User: The target is the Abnormal cell migration protein 18-like fibronectin type I domain-containing protein from Trichostrongylus colubriformis.

Target sequence: MEGGNSKLSCSLPSGTAEQLSEKPVKENKTRKMSKITVKLMQLFLLYLCVEDALAVMKCRSGGKEHSNGETWVEGGFKKKCTATTNSWSTKIVACLTDKGTEVNIGKTVTEDGKKYTCEDHGGGKVGMKWKAV

Starting minibinder: MRVYIEIRRGNTLWAADLPGSEDEIREFLREQLADPDRYSQVVRYYADDGAPPARFRRMFREVLR

A model of the two together, with the target as the first chain:
Amino acid sequence: MEGGNSKLSCSLPSGTAEQLSEKPVKENKTRKMSKITVKLMQLFLLYLCVEDALAVMKCRSGGKEHSNGETWVEGGFKKKCTATTNSWSTKIVACLTDKGTEVNIGKTVTEDGKKYTCEDHGGGKVGMKWKAV
Amino acid sequence: MRVYIEIRRGNTLWAADLPGSEDEIREFLREQLADPDRYSQVVRYYADDGAPPARFRRMFREVLR
């Protein structure tokens, strides 16, 4: 018995059931072997039961695809992908300083004489400003 | 559709990552570009299909006029 998807998709009784009934165990002295063979075939058929699942979608940004949970940098901001089987969205999760240091939303970082502040403006808008210090 | 736009104004860099209909995105662009601040710069923009933003460029030109 192959261990794989060499036959039909998940269906316990499908076309193989007719083949099984075609060769019933007629001999009394082979009953024990047939019982073991039937159990192995049943386990094999159960193992072949594979549910079709909808694939998790991917985010598209700037002509590239990103997987659910992935983060990446676009320009001066870091984005994150959230995707399910029927939807996807992206979100800005951090700002980057001129040198590429991450400033999480709501935080302030001082770097190279500049005080950077990363703010969530709502509605998918995020801004970073700096002030000389 | 989903769009990303990044704008620099002086010491401020900000971006919007928005889902929306074409009309909603057009109105957002009109609002963002209504102020003729000479330091306003669209640094980056694109749509979710990843192609050059031809429809975005068309909207952008319409908003600027």
């Amino acid at each position: 018995m192959e261990g794989g998807n060499s036959k039909l998709s998940c269906s316990l009784p499908s076309g193989t059931a007719e083949q099984l009934s075609e060769k019933p165990v007629k001999e009394n002295k082979t009953r024990k072997m047939s019982k073991i063979t039937v159990k192995l075939m049943q386990l094999f058929l159960l193992y072949l039961c594979v549910e079709d699942a909808l694939a998790v979608m991917k985010c598209r940004s700037g002509g590239k695809e990103h997987s659910n949970g992935e983060t990446w940098v676009e320009g001066g901001f870091k984005k994150k992908c959230t995707a399910t089987t029927n939807s996807w969205s992206t979100k800005i999760v951090a700002c980057l300083t001129d040198k590429g240091t991450e400033v999480n939303i709501g935080k302030t970082v001082t770097e190279d004489g500049k005080k950077y502040t990363c703010e969530d403006h709502g509605g998918g808008k995020v801004g970073m400003k700096w002030k000389a210090v | 559709m989903r769009v990303y736009i990044e704008i620099r104004r002086g010491n401020t860099l900000w971006a919007a990552d928005l889902p929306g209909s074409e009309d909603e995105i057009r109105e957002f662009l009109r609002e963002q570009l209504a102020d003729p601040d000479r330091y306003s710069q669209v640094v980056r923009y694109y749509a979710d299909d990843g192609a050059p933003p031809a429809r975005f460029r068309r909207m952008f030109r319409e908003v600027l006029r």

All structures and binding outcomes here are computed, not measured.

Binder E6 touches target G75, G76 and F77; binder Y46 touches G62 and E74. With E to R at position 6 and Y to H at 46, would the binder lose grip?

Expert: Yes, its predicted grip loosens greatly, so the start remains the working design. No reliable bound arrangement emerges to show which mutation is responsible.

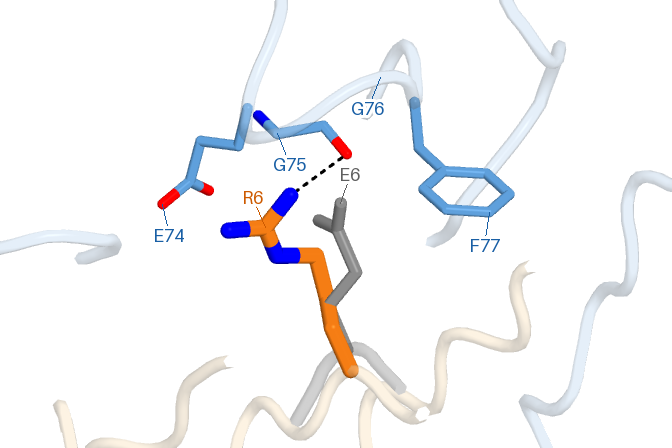
E to R at position 6 near target E74 to F77, with the old side chain gray, the new orange and the target blue. In every panel, a dashed line is a polar contact in that particular model; the text counts only contacts that most of the models share.

User: Binder R44 touches target G75, Y46 hydrogen-bonds to E74, and D49 grazes R60. Is R to E at position 44, Y to W at 46 and D to Y at 49 an improvement?

Expert: No, predicted binding is neither better nor worse, and the variant is set aside. Of the new residues, only W46 even brushes the target, at R60. The contacts don't explain this tolerance.

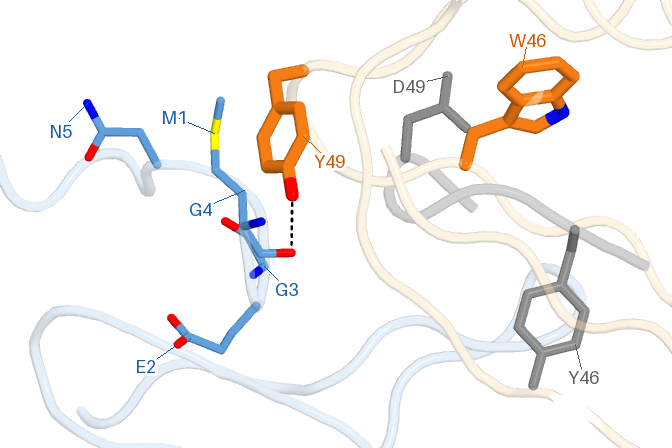
Y to W at position 46 and D to Y at 49, with the old binder overlaid on the new pose and target M1 to N5 drawn.

User: Binder W14 rests on target K125, while P52 makes no lasting contact. Does W to F at position 14 with P to A at 52 give better affinity?

Expert: Yes, better predicted affinity, and both are kept. F14 still meets target K125, now joined by binder L18. The smaller ring may fit better, or alanine may favor the binder's second helix.

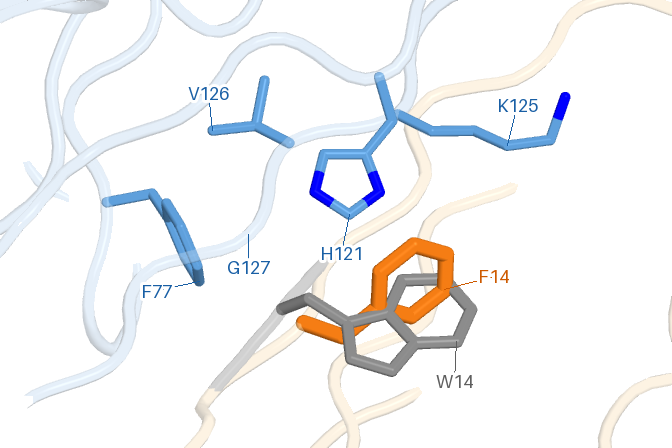
W to F at position 14, near target H121, K125 and G127.

User: Binder I7 and F60 have no stable target partners. Does I to Y at position 7 with F to I at 60 tend to improve or spoil binding?

Expert: It tends to improve predicted binding, and both join the working design. Y7 only grazes target K125, but binder T12 and F14 gain contact with G127, suggesting that their strand settles differently against the target.

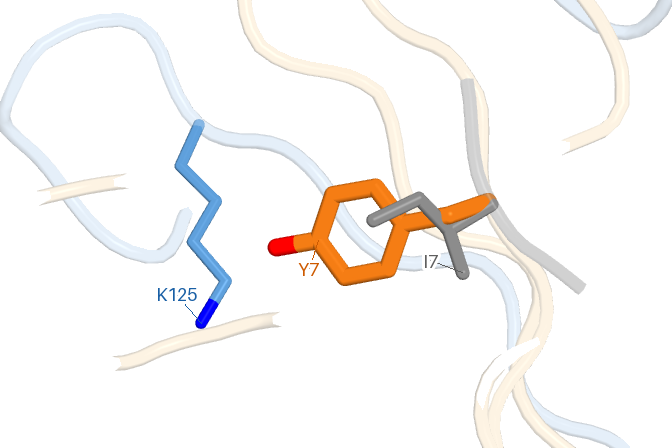
I to Y at position 7, beside target K125.

User: Binder R2 touches target W88 to T90, E6 meets G76 and F77, and L18 grazes G123. Would binding suffer with R to K at position 2, E to K at 6 and L to P at 18?

Expert: Yes, predicted binding suffers severely, with no dependable placement, so none is kept. Reversing the charge at 6 is again a suspect, though proline could also disrupt the second strand.

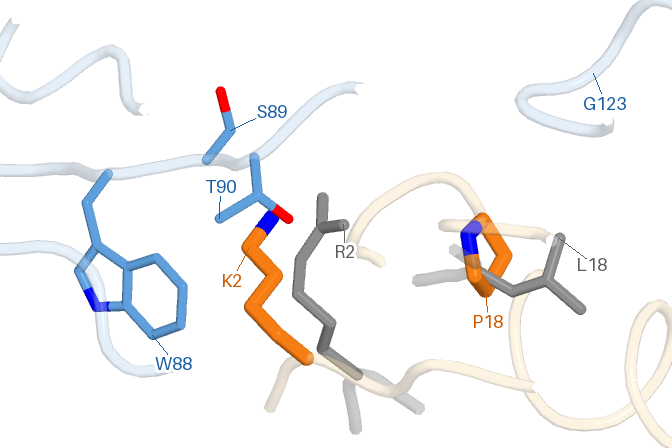
R to K at position 2 and L to P at 18, with target W88 to T90 and G123.

User: Binder Q32 hydrogen-bonds to target K125, R44 touches G75, and A54 has no regular partner. Would Q to E at position 32, R to M at 44 and A to E at 54 loosen the grip?

Expert: No, the modelled grip stays about the same, and the working design stands. E32 forms a salt bridge with target K125, perhaps offset by binder A16 and F28 leaving that lysine.

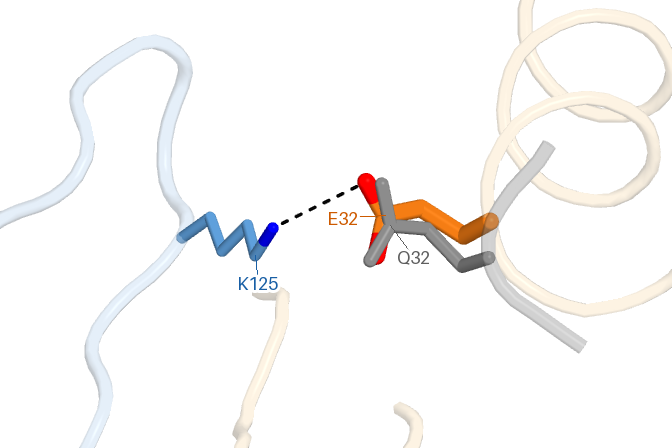
Q to E at position 32, beside target K125.

User: Binder D48 lies against target R60. Is D to E at position 48 an improvement when combined with Q to E at 32 and R to M at 44?

Expert: Yes, a predicted improvement, and all three carry forward. The bridge to target K125 returns, while E48 touches R60 and S61 and hydrogen-bonds to the G62 backbone. Its longer reach may help, although this variant also omits the previous mutation at 54.

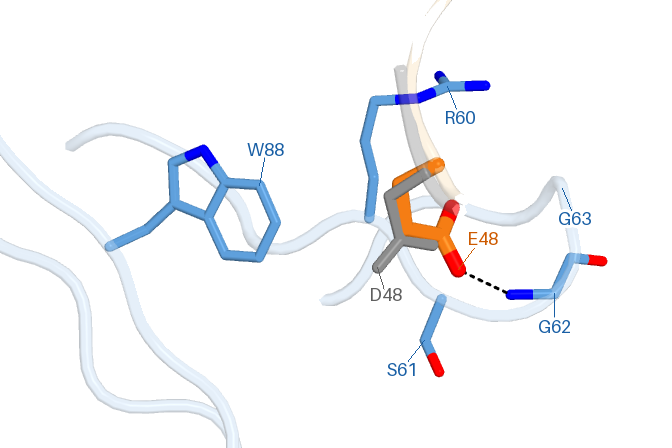
D to E at position 48, near target R60 to G63.

User: Binder D17 salt-bridges target K79, hydrogen-bonds to T90 and touches I92; Y46 hydrogen-bonds to S61, E74 and K79. Does D to E at position 17 with Y to Q at 46 give better affinity?

Expert: No, far poorer predicted affinity, so both are dropped. E17 keeps the bonds to target K79 and T90 but loses I92 and a backbone bond to G124, while Q46 disengages. Preserving charge alone seems insufficient, though either mutation could be responsible.

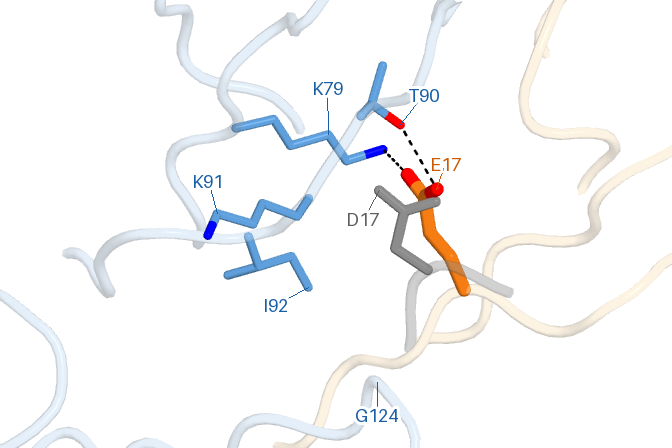
D to E at position 17, near target K79, T90 and I92.

User: Next to binder D17 and its bridge to target K79, L18 grazes G123. Does D to A at position 17 with L to Q at 18 improve or spoil binding?

Expert: It spoils predicted binding badly, and neither stays. A17 retains only the backbone bond to target G124, and Q18 has no lasting contact. Losing the carboxylate that holds target K79 and T90 is the likely cost.

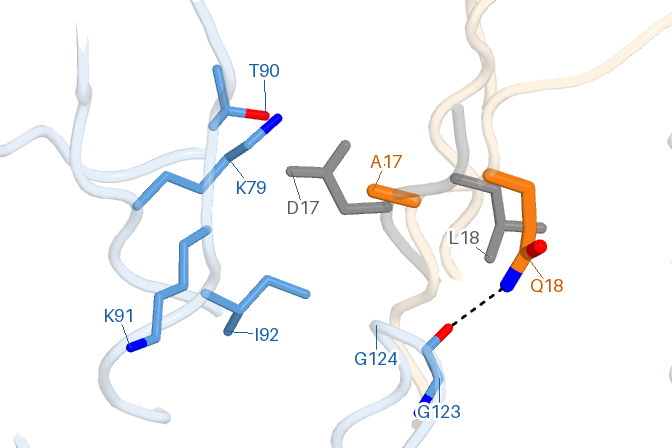
D to A at position 17 and L to Q at 18, with target K79, T90, G123 and G124.

User: Binder T12 touches target G127 and K129; P19 and Y39 lack steady partners. Would binding suffer with T to Y at position 12, P to N at 19 and Y to G at 39?

Expert: No, it is predicted to improve, and all three enter the working design. Y12 spreads across target E119, H121 and G127 to K129, hydrogen-bonding to E119. That broad contact plausibly helps, though N19 and G39 could act indirectly. Binder D49 also gains a salt bridge to target R60.

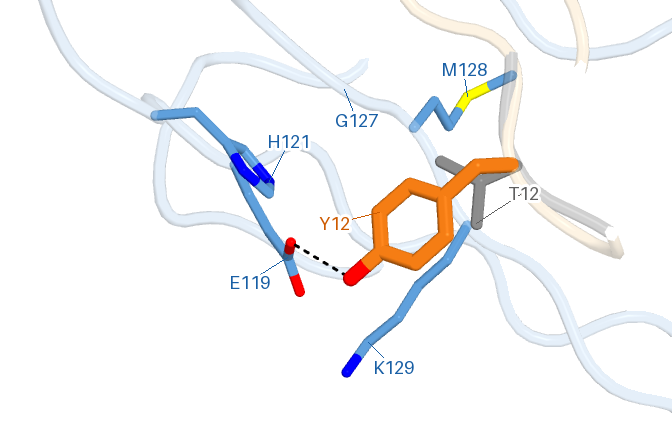
T to Y at position 12, near target E119, H121 and K129.

User: Binder E6 hydrogen-bonds to the target backbone at G76, and N11 pairs backbones with W130. Would E to D at position 6 with N to H at 11 lose grip?

Expert: Yes, the computed grip loosens sharply, and both are discarded. Both hydrogen bonds vanish, although H11 still touches target W130. Aspartate is probably too short to reach as glutamate does.

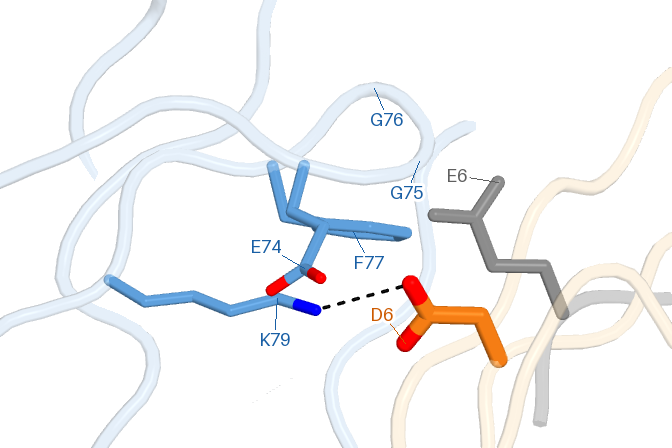
E to D at position 6, near target E74 to F77.

User: Binder Y12 hydrogen-bonds to target E119, Y46 to S61, E74 and K79, and E48 to G62. Is Y to M at position 12, Y to F at 46 and E to D at 48 an improvement?

Expert: No, predicted binding is about level, so nothing changes. M12 touches only target K129, and F46 keeps its packing without hydrogen bonds. D48 bonds to the target backbone at G62 and G63, which may compensate.

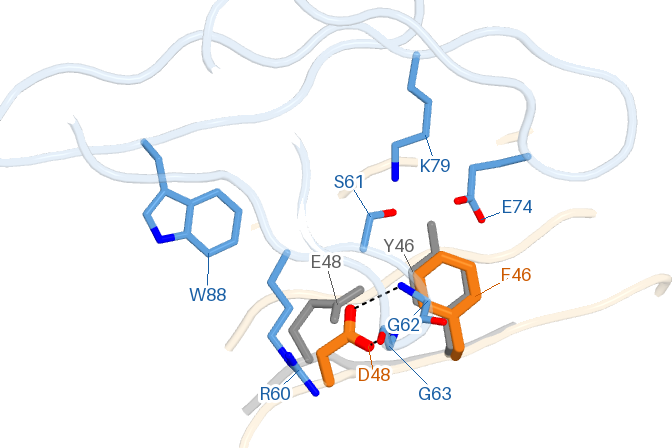
Y to F at position 46 and E to D at 48, with target R60 to G63 and E74.

User: Binder F14 touches target H121, K125 and G127, A15 meets F77, and E48 lies along R60 to G62. Does F to M at position 14, A to L at 15 and E to Q at 48 give better affinity?

Expert: No, much poorer expected affinity, and none is retained. M14 loses target K125, L15 adds I92, and Q48 moves to W88, which binder R2 leaves. Leucine's bulk may shift the binder, but its effect isn't isolated.

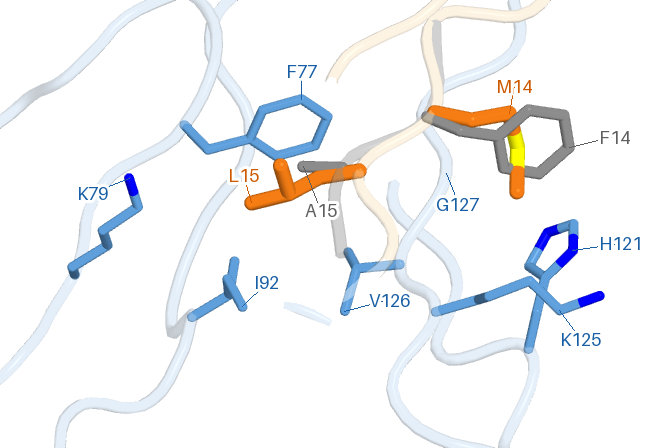
A to L at position 15 and F to M at 14, with target F77, I92 and K125.

User: Near binder F14 and its three partners, A16 skims target I92, G124 and K125. Does F to Y at position 14 with A to V at 16 tend to improve or spoil binding?

Expert: It tends to spoil predicted binding, so neither stays. Y14 loses target H121, and V16 presses on K125 while binder D17 and E32 lose packing. Crowding is a possible cause.

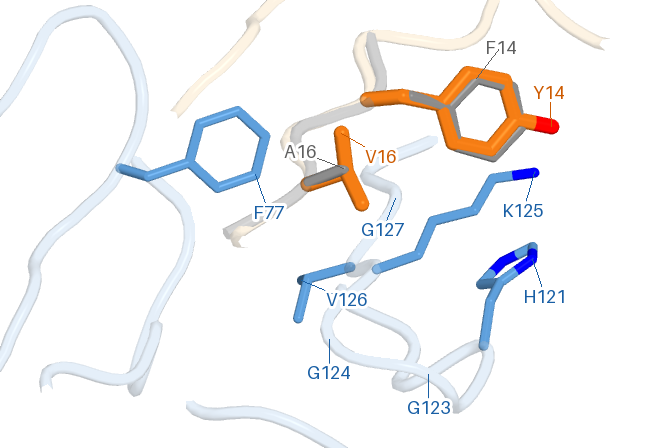
F to Y at position 14 and A to V at 16, with target H121, K125 and G127.

User: Binder R2 holds target W88, Y46 bonds to S61, E74 and K79, and E48 to G62. Would binding suffer with R to K at position 2, Y to H at 46 and E to D at 48?

Expert: No, it is predicted to hold steady, leaving the working design unchanged. K2 and D48 preserve those contacts, and H46 hydrogen-bonds to target G62 and E74. Tolerance of histidine here points toward position 6 as the first variant's problem.

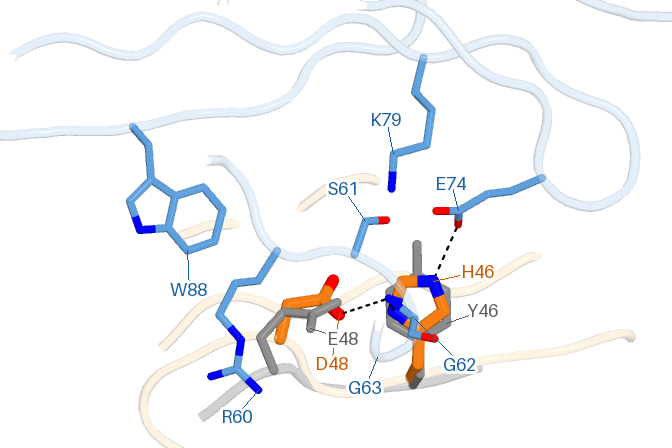
Y to H at position 46 and E to D at 48, with target R60 to G63 and E74.

User: Binder Y7 grazes target K125, and D17 bonds to K79 and T90. Would Y to R at position 7 with D to Y at 17 loosen the grip?

Expert: Yes, the predicted grip weakens greatly, and both are dropped. R7 makes no stable contact, and Y17 covers target K79 and T90 to I92 without either side-chain bond. Packing apparently cannot replace that polar pairing.

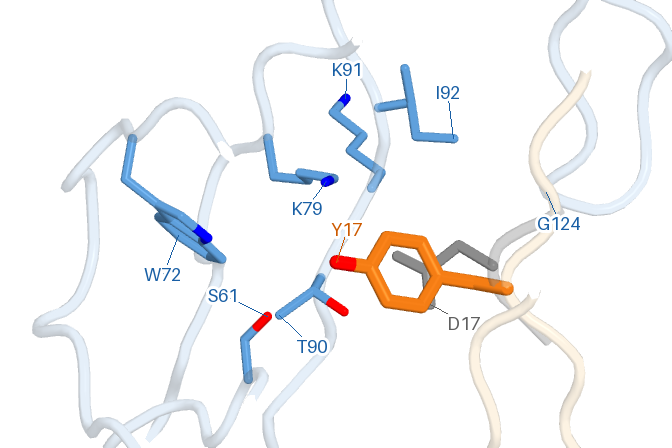
D to Y at position 17, near target K79 and T90 to I92.

User: Starting from those same contacts, does Y to A at position 7 with D to S at 17 give better affinity?

Expert: No, poorer computed affinity, so neither is kept. A7 leaves the target, S17 keeps only the backbone bond to G124, and binder Y12 loses target E119. The missing salt bridge probably contributes.

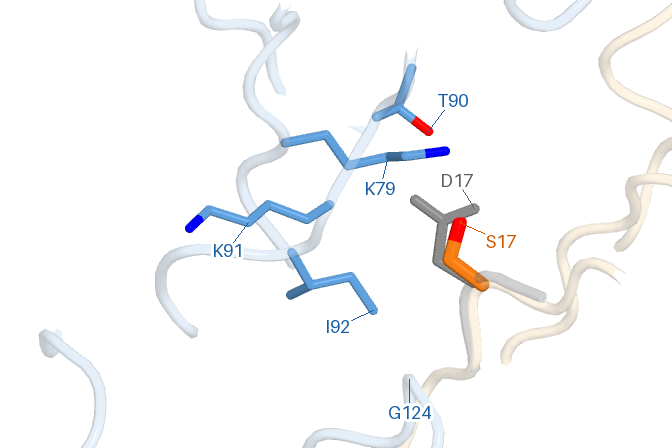
D to S at position 17, near target K79, T90 and G124.

User: Which design is best overall?

Expert: The working design from the tenth variant, predicted to bind far better than the start. It carries the new residues Y7, Y12, F14, N19, E32, G39, M44, E48, A52 and I60.

Final sequence: MRVYIEYRRGNYLFAADLNGSEDEIREFLREELADPDRGSQVVMYYAEDGAAPARFRRMIREVLR

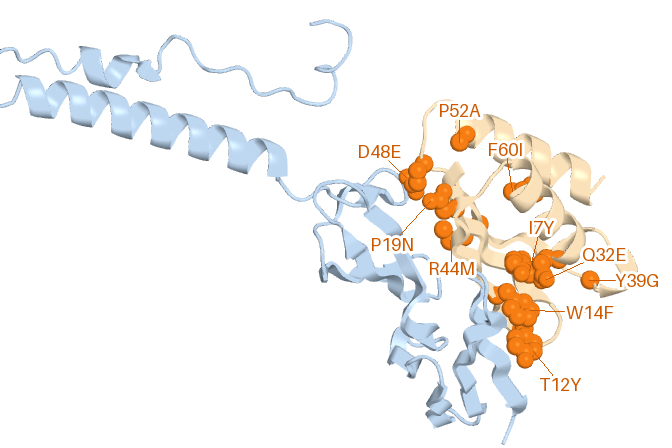
The final complex, with the target pale blue, the binder pale orange and the mutated side chains as orange spheres.

User: What does this target want from a binder?

Expert: The predictions favor a strand whose positions 11, 13, 15 and 17 pair backbones with target W130, M128, V126 and G124. They also favor acids of the right length: glutamate at 6 for the target's G76 backbone, and aspartate at 17 for its K79 and T90. Tyrosine at 12 and phenylalanine at 14 cover the target around H121 and G127, while binder Y4 meets K79 and I92, and binder E32 pairs with K125.

There is more freedom at binder position 46, which accepts several aromatic rings, at 48, which takes either acid, and at 2, which takes arginine or lysine. Because mutations come in groups, individual blame is inferred, but the predictions discourage a positive or shorter side chain at 6, replacing aspartate at 17, extra bulk at 15 or 16, and proline at 18.